The starting design was a nanobody of 122 residues, modelled against a DUF2541 family protein from Vibrio, where it sat across a surface made largely of β-strands.

Target sequence: MRWFTAFIALVAFNVSANTLTLSSHPDTLAQNIRSSWQECDEQTWCEDKLAYYRGSYVAEATISQSSLEIELLSEFSTHQLSQLQLNLRSDGFSLQSVEVMGERFDISQQSSQHSVSEINASLVQFINRYPQTVARQLAWQSELWDAELISDGEIISLRFMSRD

Starting nanobody sequence: QVQLQESGGGLVQAGGSLRLSCAASGNIDPDDIYGWYRQAPGKEREFVASIYKRRLTRYADSVKGRFTISRDNAKNTVYLQMNSLKPEDTAVYYCAVKDLLNPSPGGERYYWGQGTQVTVSS

Backbone model:
Amino acid sequence: MRWFTAFIALVAFNVSANTLTLSSHPDTLAQNIRSSWQECDEQTWCEDKLAYYRGSYVAEATISQSSLEIELLSEFSTHQLSQLQLNLRSDGFSLQSVEVMGERFDISQQSSQHSVSEINASLVQFINRYPQTVARQLAWQSELWDAELISDGEIISLRFMSRD
Amino acid sequence: QVQLQESGGGLVQAGGSLRLSCAASGNIDPDDIYGWYRQAPGKEREFVASIYKRRLTRYADSVKGRFTISRDNAKNTVYLQMNSLKPEDTAVYYCAVKDLLNPSPGGERYYWGQGTQVTVSS
């Protein structure tokens, strides 16, 4: 009877999926991950179905004494790639650079020489030079996080790294 | 440089099973994407399955539910379990690896094995 009650409690947890919210300080988020995700390797926690905004992802976190890294993984789609960029902006990230086909567009470097309007126009031209299925790497930054969004037309990887 | 060696191919009756292995050696990055591709005579090479970090798997529609890709990092080996085999699965099967985190130009990011023959008889 007592082990039966514990079994029912475990089934109830399957209804409440973990959600990633980046508004907390990385130390608080790391503590929540240690307590709610499944440890799957040394210093690594895993979640097979993590909600981030309206999307669902395979996720992995690496926690050290001084840093937290979180990786979200999904199959590629143009919709998902676009949604993640909107979600990053909603979480206070700004785009720092885009790399496609060995060419790099560095937004932070151009801000000293050009207006926002000129930079945006050039960025749109740079991005539109290649189909969205072509491999690309977008570097993002917020107050507490660096983020790297990578897409190769097969999968999408979004990696968050806590800042000091 | 990465070297890939496939094994486990052979002749099997329709409805049967085979397990292919791909042993990887050389400069191995645990963040590489491993995949299986196949090529029947007179046809182009086609995607079968891929795996990233043992966590994210993808399958061609024609093999979903019948084939399973897996990876053993301790042995640097990728497997393709093929069940419910059909004559149309007859092909040379190639193991491939590519670097997700280096968005290099061109399609030559792949390293290919030599291939292993799978023949499914009626």

Residues are numbered sequentially along each chain, without an antibody numbering scheme. All structures and changes in binding came from computation on predicted interfaces, and none was measured.

The site combined exposed hydrophobic side chains with many acidic ones. In the binder's CDR2, Tyr52 and Leu56 rested against target Leu73 and Ile155, while Lys53, Arg55 and Arg58 formed salt bridges with target carboxylates. From CDR3, Lys98 paired with target Asp152 and Glu154, Leu100 and Leu101 covered target Ile150, and Pro103 and Pro105 reached loop residues. CDR1 contributed Ile33, which lay against target Ile155.

## Variant 1: p.Pro30Arg

Binding after p.Pro30Arg was predicted to be about the same. Neither proline nor arginine held a steady contact from this CDR1 position, so the added charge found no partner despite the acidic site. Elsewhere, binder Arg58 lost its hydrogen bond to the backbone of target Glu154, and binder Pro103 left target Ala135. The starting design remained the parent sequence.

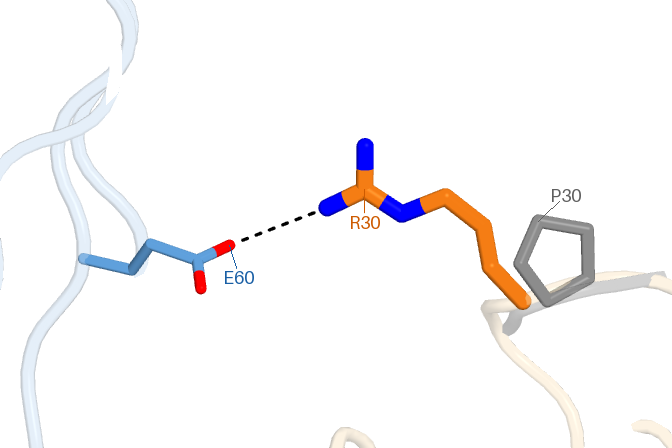
The p.Pro30Arg substitution with target Glu60, showing the old side chain in gray, the new one in orange and the target residue in blue. Dashes in these pictures mark polar contacts in a single prediction; only those that persist from model to model count as bonds in the text.

## Variant 2: p.Leu56Gly

The p.Leu56Gly variant probably bound more strongly, according to the model. In CDR2, leucine had rested against target Leu73, Ser74 and Ile155, whereas glycine only grazed Val58 and Leu73. Binder Arg54 now reached target Asp41 and Thr44 and hydrogen-bonded through its backbone to Glu60, while binder Arg55 lost contact with target Val58 and the backbone of Glu47 and Ala59. Glycine's flexibility may have let the loop settle more favorably. This variant became the parent sequence.

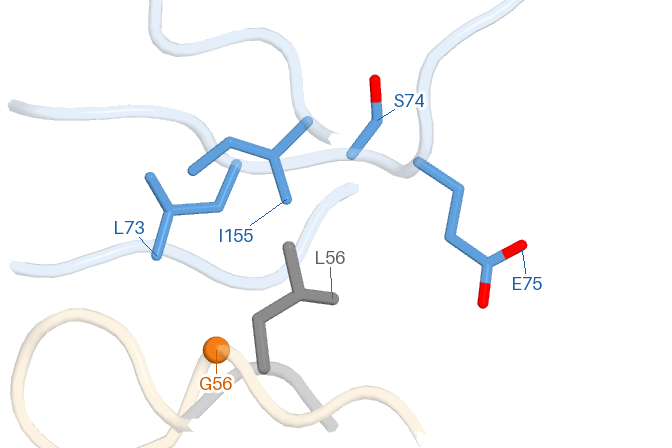
The p.Leu56Gly substitution beside target Leu73, Ser74, Glu75 and Ile155.

## Variant 3: p.Gly56Phe

There was reason to expect that p.Gly56Phe made binding to the target stronger. Where glycine had made little contact, the ring lay against target Val58, Leu73, Ser74, Glu75 and Ile155, and binder Leu101 also gained contact with target Arg159. Because leucine had fared worse than glycine, hydrophobicity alone could not explain the gain; the flat ring plausibly fitted this patch better than a branched chain. Phe56 was carried forward.

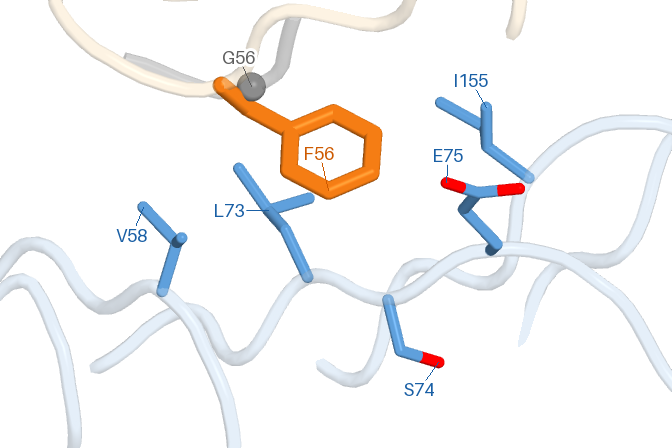
The p.Gly56Phe substitution among target Val58, Leu73, Ser74, Glu75 and Ile155.

## Variant 4: p.Tyr110His

Following p.Tyr110His, the complex was predicted to be about equally stable. In the parent sequence, this CDR3 tyrosine only brushed target Glu154, and histidine made no lasting contact, so there was apparently little to lose. Binder Leu100 also drew away from target Ile155. The substitution was not kept.

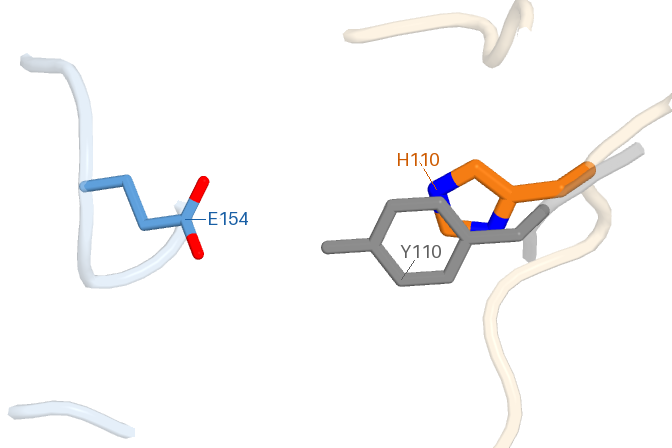
The p.Tyr110His substitution with target Glu154.

## Variant 5: p.Phe56Asn

Binding after p.Phe56Asn was predicted to be far weaker. Phenylalanine had covered the patch around target Val58, Leu73 and Ile155, but with asparagine the binder could not be placed reliably, leaving no new contacts to interpret. A small amide, costly to strip of water, would presumably be a poor replacement on this largely nonpolar surface. Phe56 stayed.

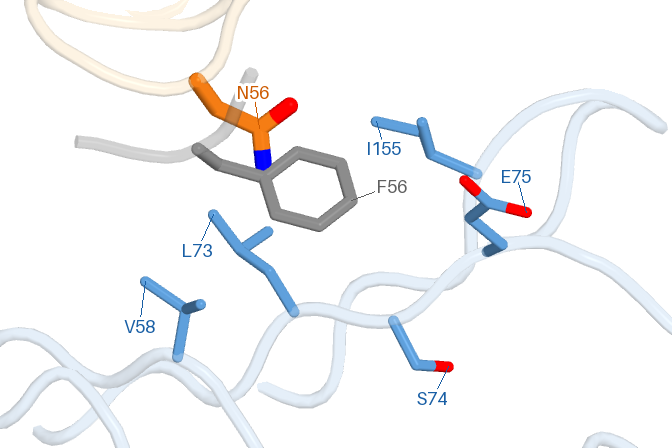
The p.Phe56Asn substitution with target Val58, Leu73, Ser74, Glu75 and Ile155.

## Variant 6: p.Gly106Leu

The p.Gly106Leu variant was expected to bind about as strongly as the parent sequence. This CDR3 glycine had skimmed target Met101, and leucine found no stable contact, while binder Leu101 lost touch with target Arg159. Added hydrophobic bulk seemed to offer nothing without a surface to cover, and glycine was retained.

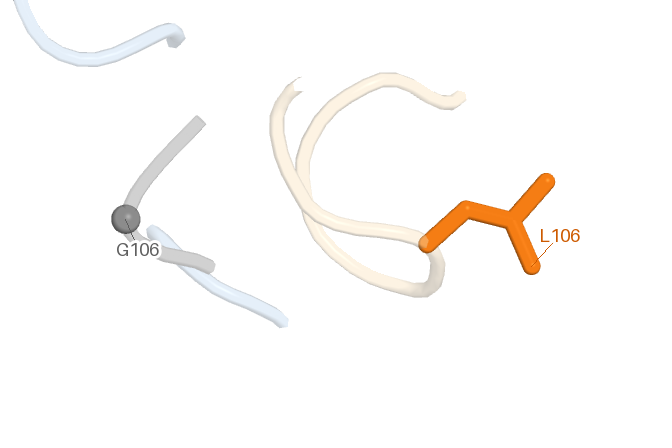
The p.Gly106Leu substitution, with the old binder laid onto the new pose and no target residue near enough to draw.

## Variant 7: p.Arg55Ser

There was reason to expect that p.Arg55Ser weakened binding. From CDR2, arginine had formed a salt bridge with target Asp48, hydrogen-bonded to Gln38 and leaned on Cys46; serine scarcely reached target Asp48 and Val58. Neighboring binder Arg54 gained contact with target Cys40 but lost Thr44 and its salt bridge to Glu60. Arginine's length and charge probably both mattered, and it was kept.

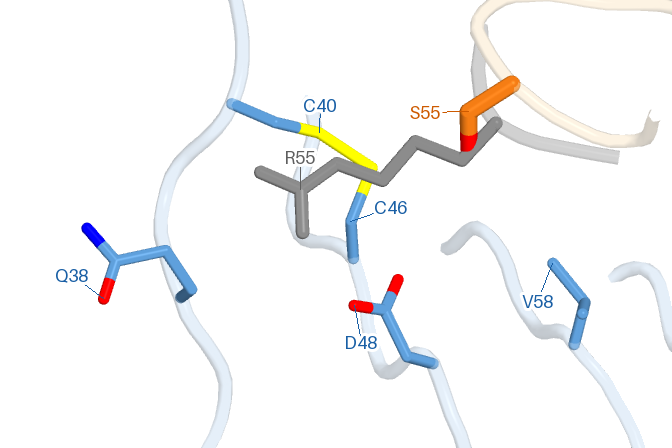
The p.Arg55Ser substitution among target Gln38, Cys40, Cys46, Asp48 and Val58.

## Variant 8: p.Asp31Phe

Following p.Asp31Phe, the modelled complex was about as stable as before. The CDR1 aspartate had formed a salt bridge with target Arg159, and phenylalanine lay against the same residue instead. That arginine lost its contacts with binder Tyr52 and Leu101, but was also no longer close to the like charge of binder Lys53. These changes may have cancelled out, and the parent sequence stood.

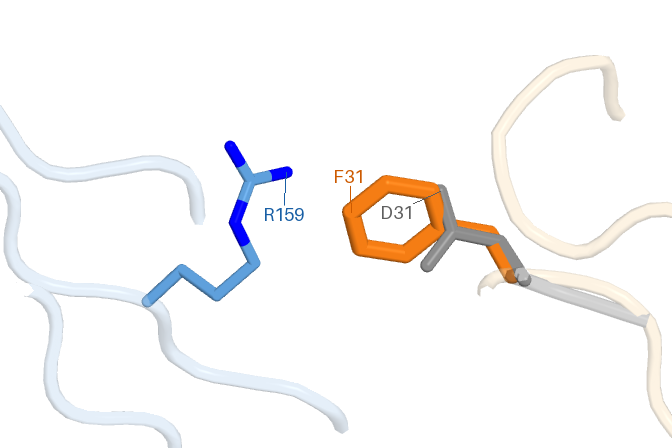
The p.Asp31Phe substitution beside target Arg159.

## Variant 9: p.Lys98Arg

Computed binding after p.Lys98Arg was essentially unchanged. Both side chains bridged from CDR3 to target Asp152 and Glu154, suggesting that either cation suited this acidic loop. Contact with target Ile155 passed from binder Tyr52 to binder Arg58, and the tyrosine lost its hydrogen bond to target Arg159. Lys98 was retained.

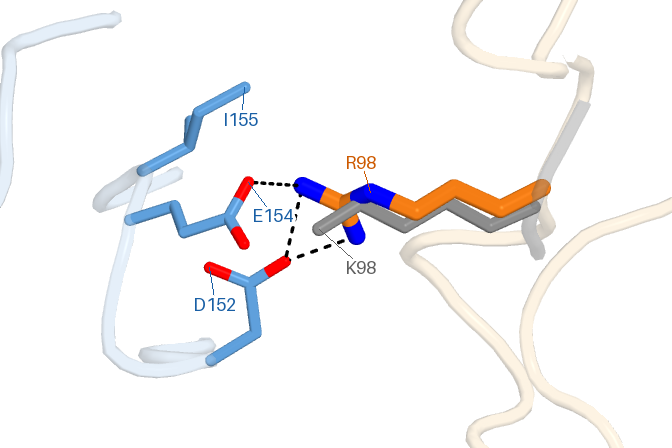
The p.Lys98Arg substitution with target Asp152, Glu154 and Ile155.

## Variant 10: p.Pro105Lys

The p.Pro105Lys variant probably bound about as strongly, by the model's estimate. Proline had rested on target Met101, whereas lysine held no steady contact. This CDR3 contact therefore appeared to contribute little, and the substitution was not adopted.

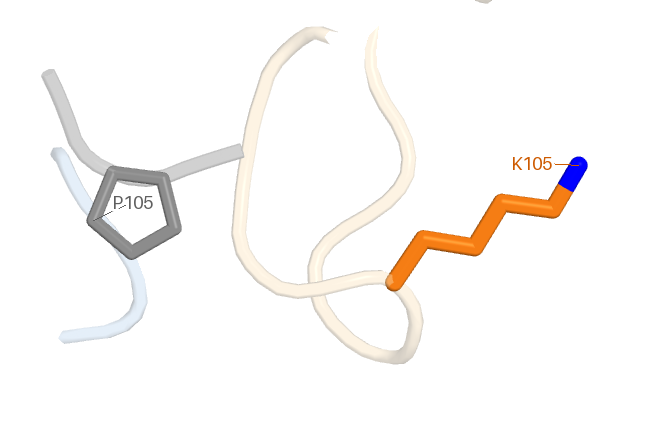
The p.Pro105Lys substitution, with the old binder superimposed on the new pose and no target residue close enough to show.

## Variant 11: p.Lys53Asn

There was reason to expect that p.Lys53Asn made binding far weaker. The CDR2 lysine had stretched along target Glu60 and Leu73 to form a salt bridge with Glu71, albeit near the positive Arg159. The shorter, neutral asparagine offered only a hydrogen bond to target Glu60. Binder Arg54 also lost its packing against target Thr44 and Glu60 and its backbone hydrogen bond to the latter. The penalty likely reflected both the missing ion pair and a disturbed loop, and Lys53 stayed.

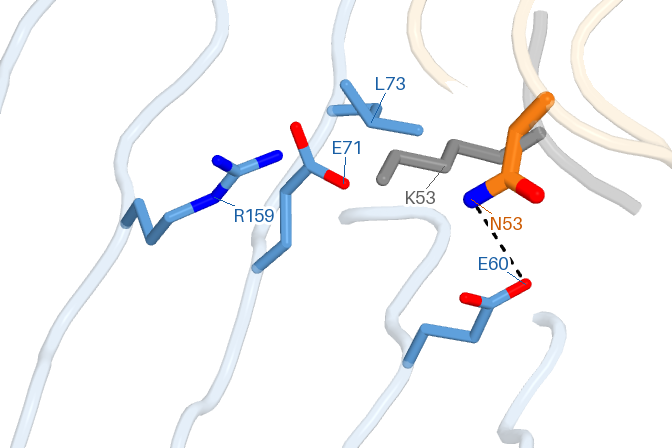
The p.Lys53Asn substitution among target Glu60, Glu71, Leu73 and Arg159.

## Variant 12: p.Leu101Ile

Following p.Leu101Ile, the predicted stability of the complex was about the same. Both isomers touched target Ile150 and Arg159 from CDR3, so this contact seemed indifferent to where the side chain branched. Leucine remained in the parent sequence.

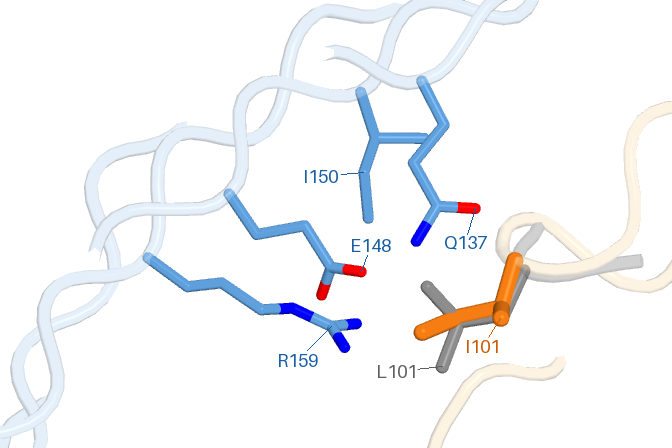
The p.Leu101Ile substitution with target Gln137, Glu148, Ile150 and Arg159.

## Variant 13: p.Pro103Leu

Binding after p.Pro103Leu was predicted to be stronger. Proline had touched only target Ala135; leucine extended this CDR3 contact to target Glu99, Arg136 and Gln137, and its backbone hydrogen-bonded with that of target Met101 and Gly102. Proline lacks an amide hydrogen and restricts the main chain, so the gain may have come from freeing the backbone as well as from the larger side chain. Although binder Leu101 lost contact with target Arg159, this variant became the parent sequence.

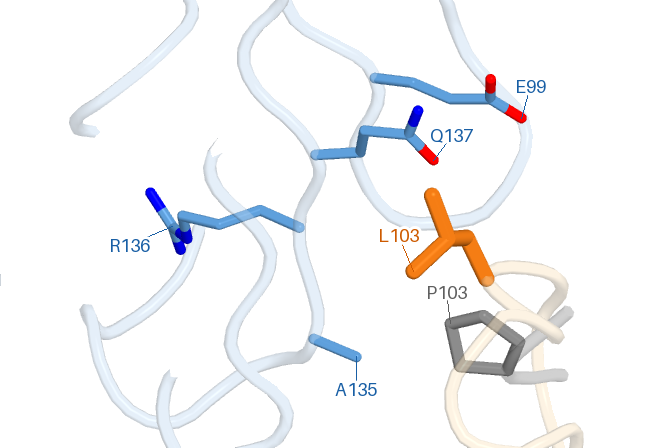
The p.Pro103Leu substitution among target Glu99, Ala135, Arg136 and Gln137.

## Variant 14: p.Arg55Pro

The p.Arg55Pro variant was expected to bind far less strongly. Arginine's interactions with target Gln38, Cys46 and Asp48 gave way to contact with Val58 alone. Binder Lys53 also left target Leu73, and binder Arg54 lost target Thr44 and its backbone hydrogen bond to Glu60. Like serine, proline removed charge and reach, and its rigid ring probably distorted CDR2 as well. Arg55 was kept.

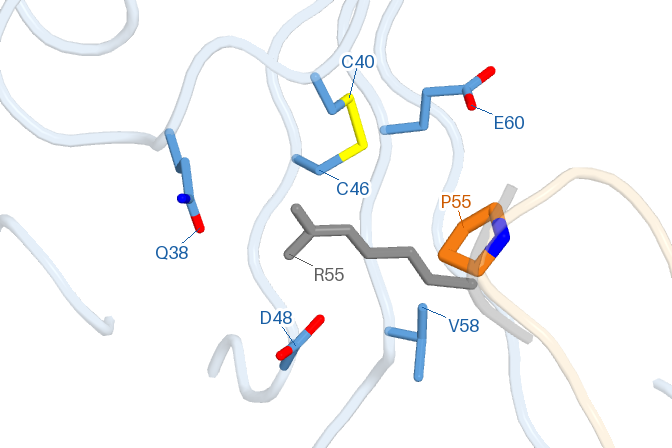
The p.Arg55Pro substitution with target Gln38, Cys40, Cys46, Asp48, Val58 and Glu60.

## Variant 15: p.Arg54Asn

There was reason to expect that p.Arg54Asn made binding neither appreciably stronger nor weaker. This CDR2 arginine had touched target Thr44 and formed salt bridges with Asp41 and Glu60. Asparagine gave these up but preserved the backbone hydrogen bond to target Glu60, added a side-chain bond to it and touched Cys40. Meanwhile, binder framework residue Asn73 hydrogen-bonded to target Asp41. The new contacts may have offset the lost charge, and the parent sequence was unchanged.

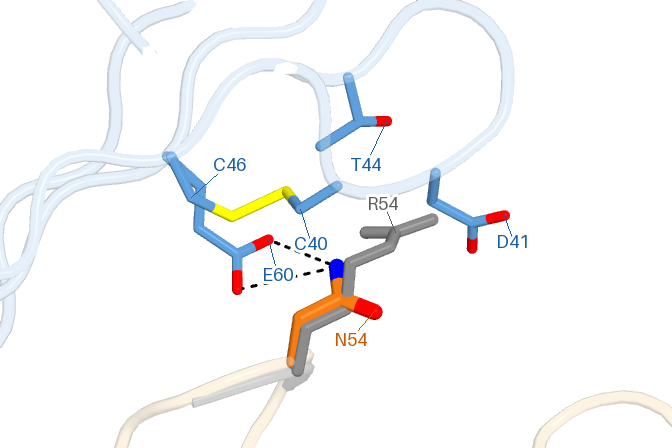
The p.Arg54Asn substitution among target Cys40, Asp41, Thr44, Cys46 and Glu60.

## Variant 16: p.Tyr52Gln

Following p.Tyr52Gln, the complex was predicted to be less stable. The CDR2 tyrosine had set its ring against target Leu73 and Ile155 while hydrogen-bonding to Glu71 and Arg159. Glutamine made only glancing contact with target Glu71, Leu73, Ile155 and Ser157, apparently unable to supply either the nonpolar face or the well-placed polar tip. Tyr52 was retained.

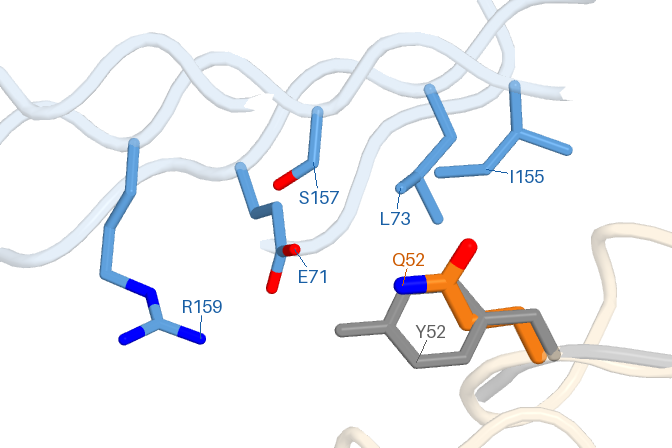
The p.Tyr52Gln substitution with target Glu71, Leu73, Ile155, Ser157 and Arg159.

## The final design and its interface

The best design was variant 13, which differed from the start by p.Leu56Phe, reached through glycine, and p.Pro103Leu. Its interface was modelled with confidence, and it was predicted to bind far better than the starting design.

Final nanobody sequence: QVQLQESGGGLVQAGGSLRLSCAASGNIDPDDIYGWYRQAPGKEREFVASIYKRRFTRYADSVKGRFTISRDNAKNTVYLQMNSLKPEDTAVYYCAVKDLLNLSPGGERYYWGQGTQVTVSS

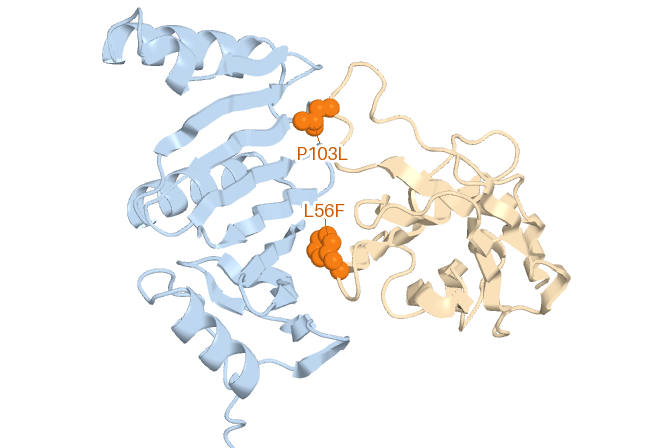
The whole final complex, with the target in pale blue, the binder in pale orange and the side chains that differ from the start as orange spheres.

The predictions favored a binder whose CDR2 matched both the hydrophobic and the acidic character of the site. Aromatic Tyr52 and Phe56 covered target Leu73 and Ile155, with the tyrosine also bonding to nearby charged residues. The long cations Lys53 and Arg55 reached target Glu71 and Asp48, respectively. Binder position 54 tolerated a neutral amide that preserved its backbone bond to target Glu60.

In CDR3, the predictions favored leucine over proline at position 103, where it combined side-chain packing with backbone hydrogen bonds to a target loop. Either lysine or arginine served at binder position 98, and either leucine or isoleucine at 101. The substitutions tried at binder positions 30, 31, 105, 106 and 110 brought no clear gain. The changes to avoid lay in CDR2: polar amides in place of the aromatic rings at 52 and 56, and short, uncharged residues at 53 or 55, particularly asparagine at 53 and proline at 55.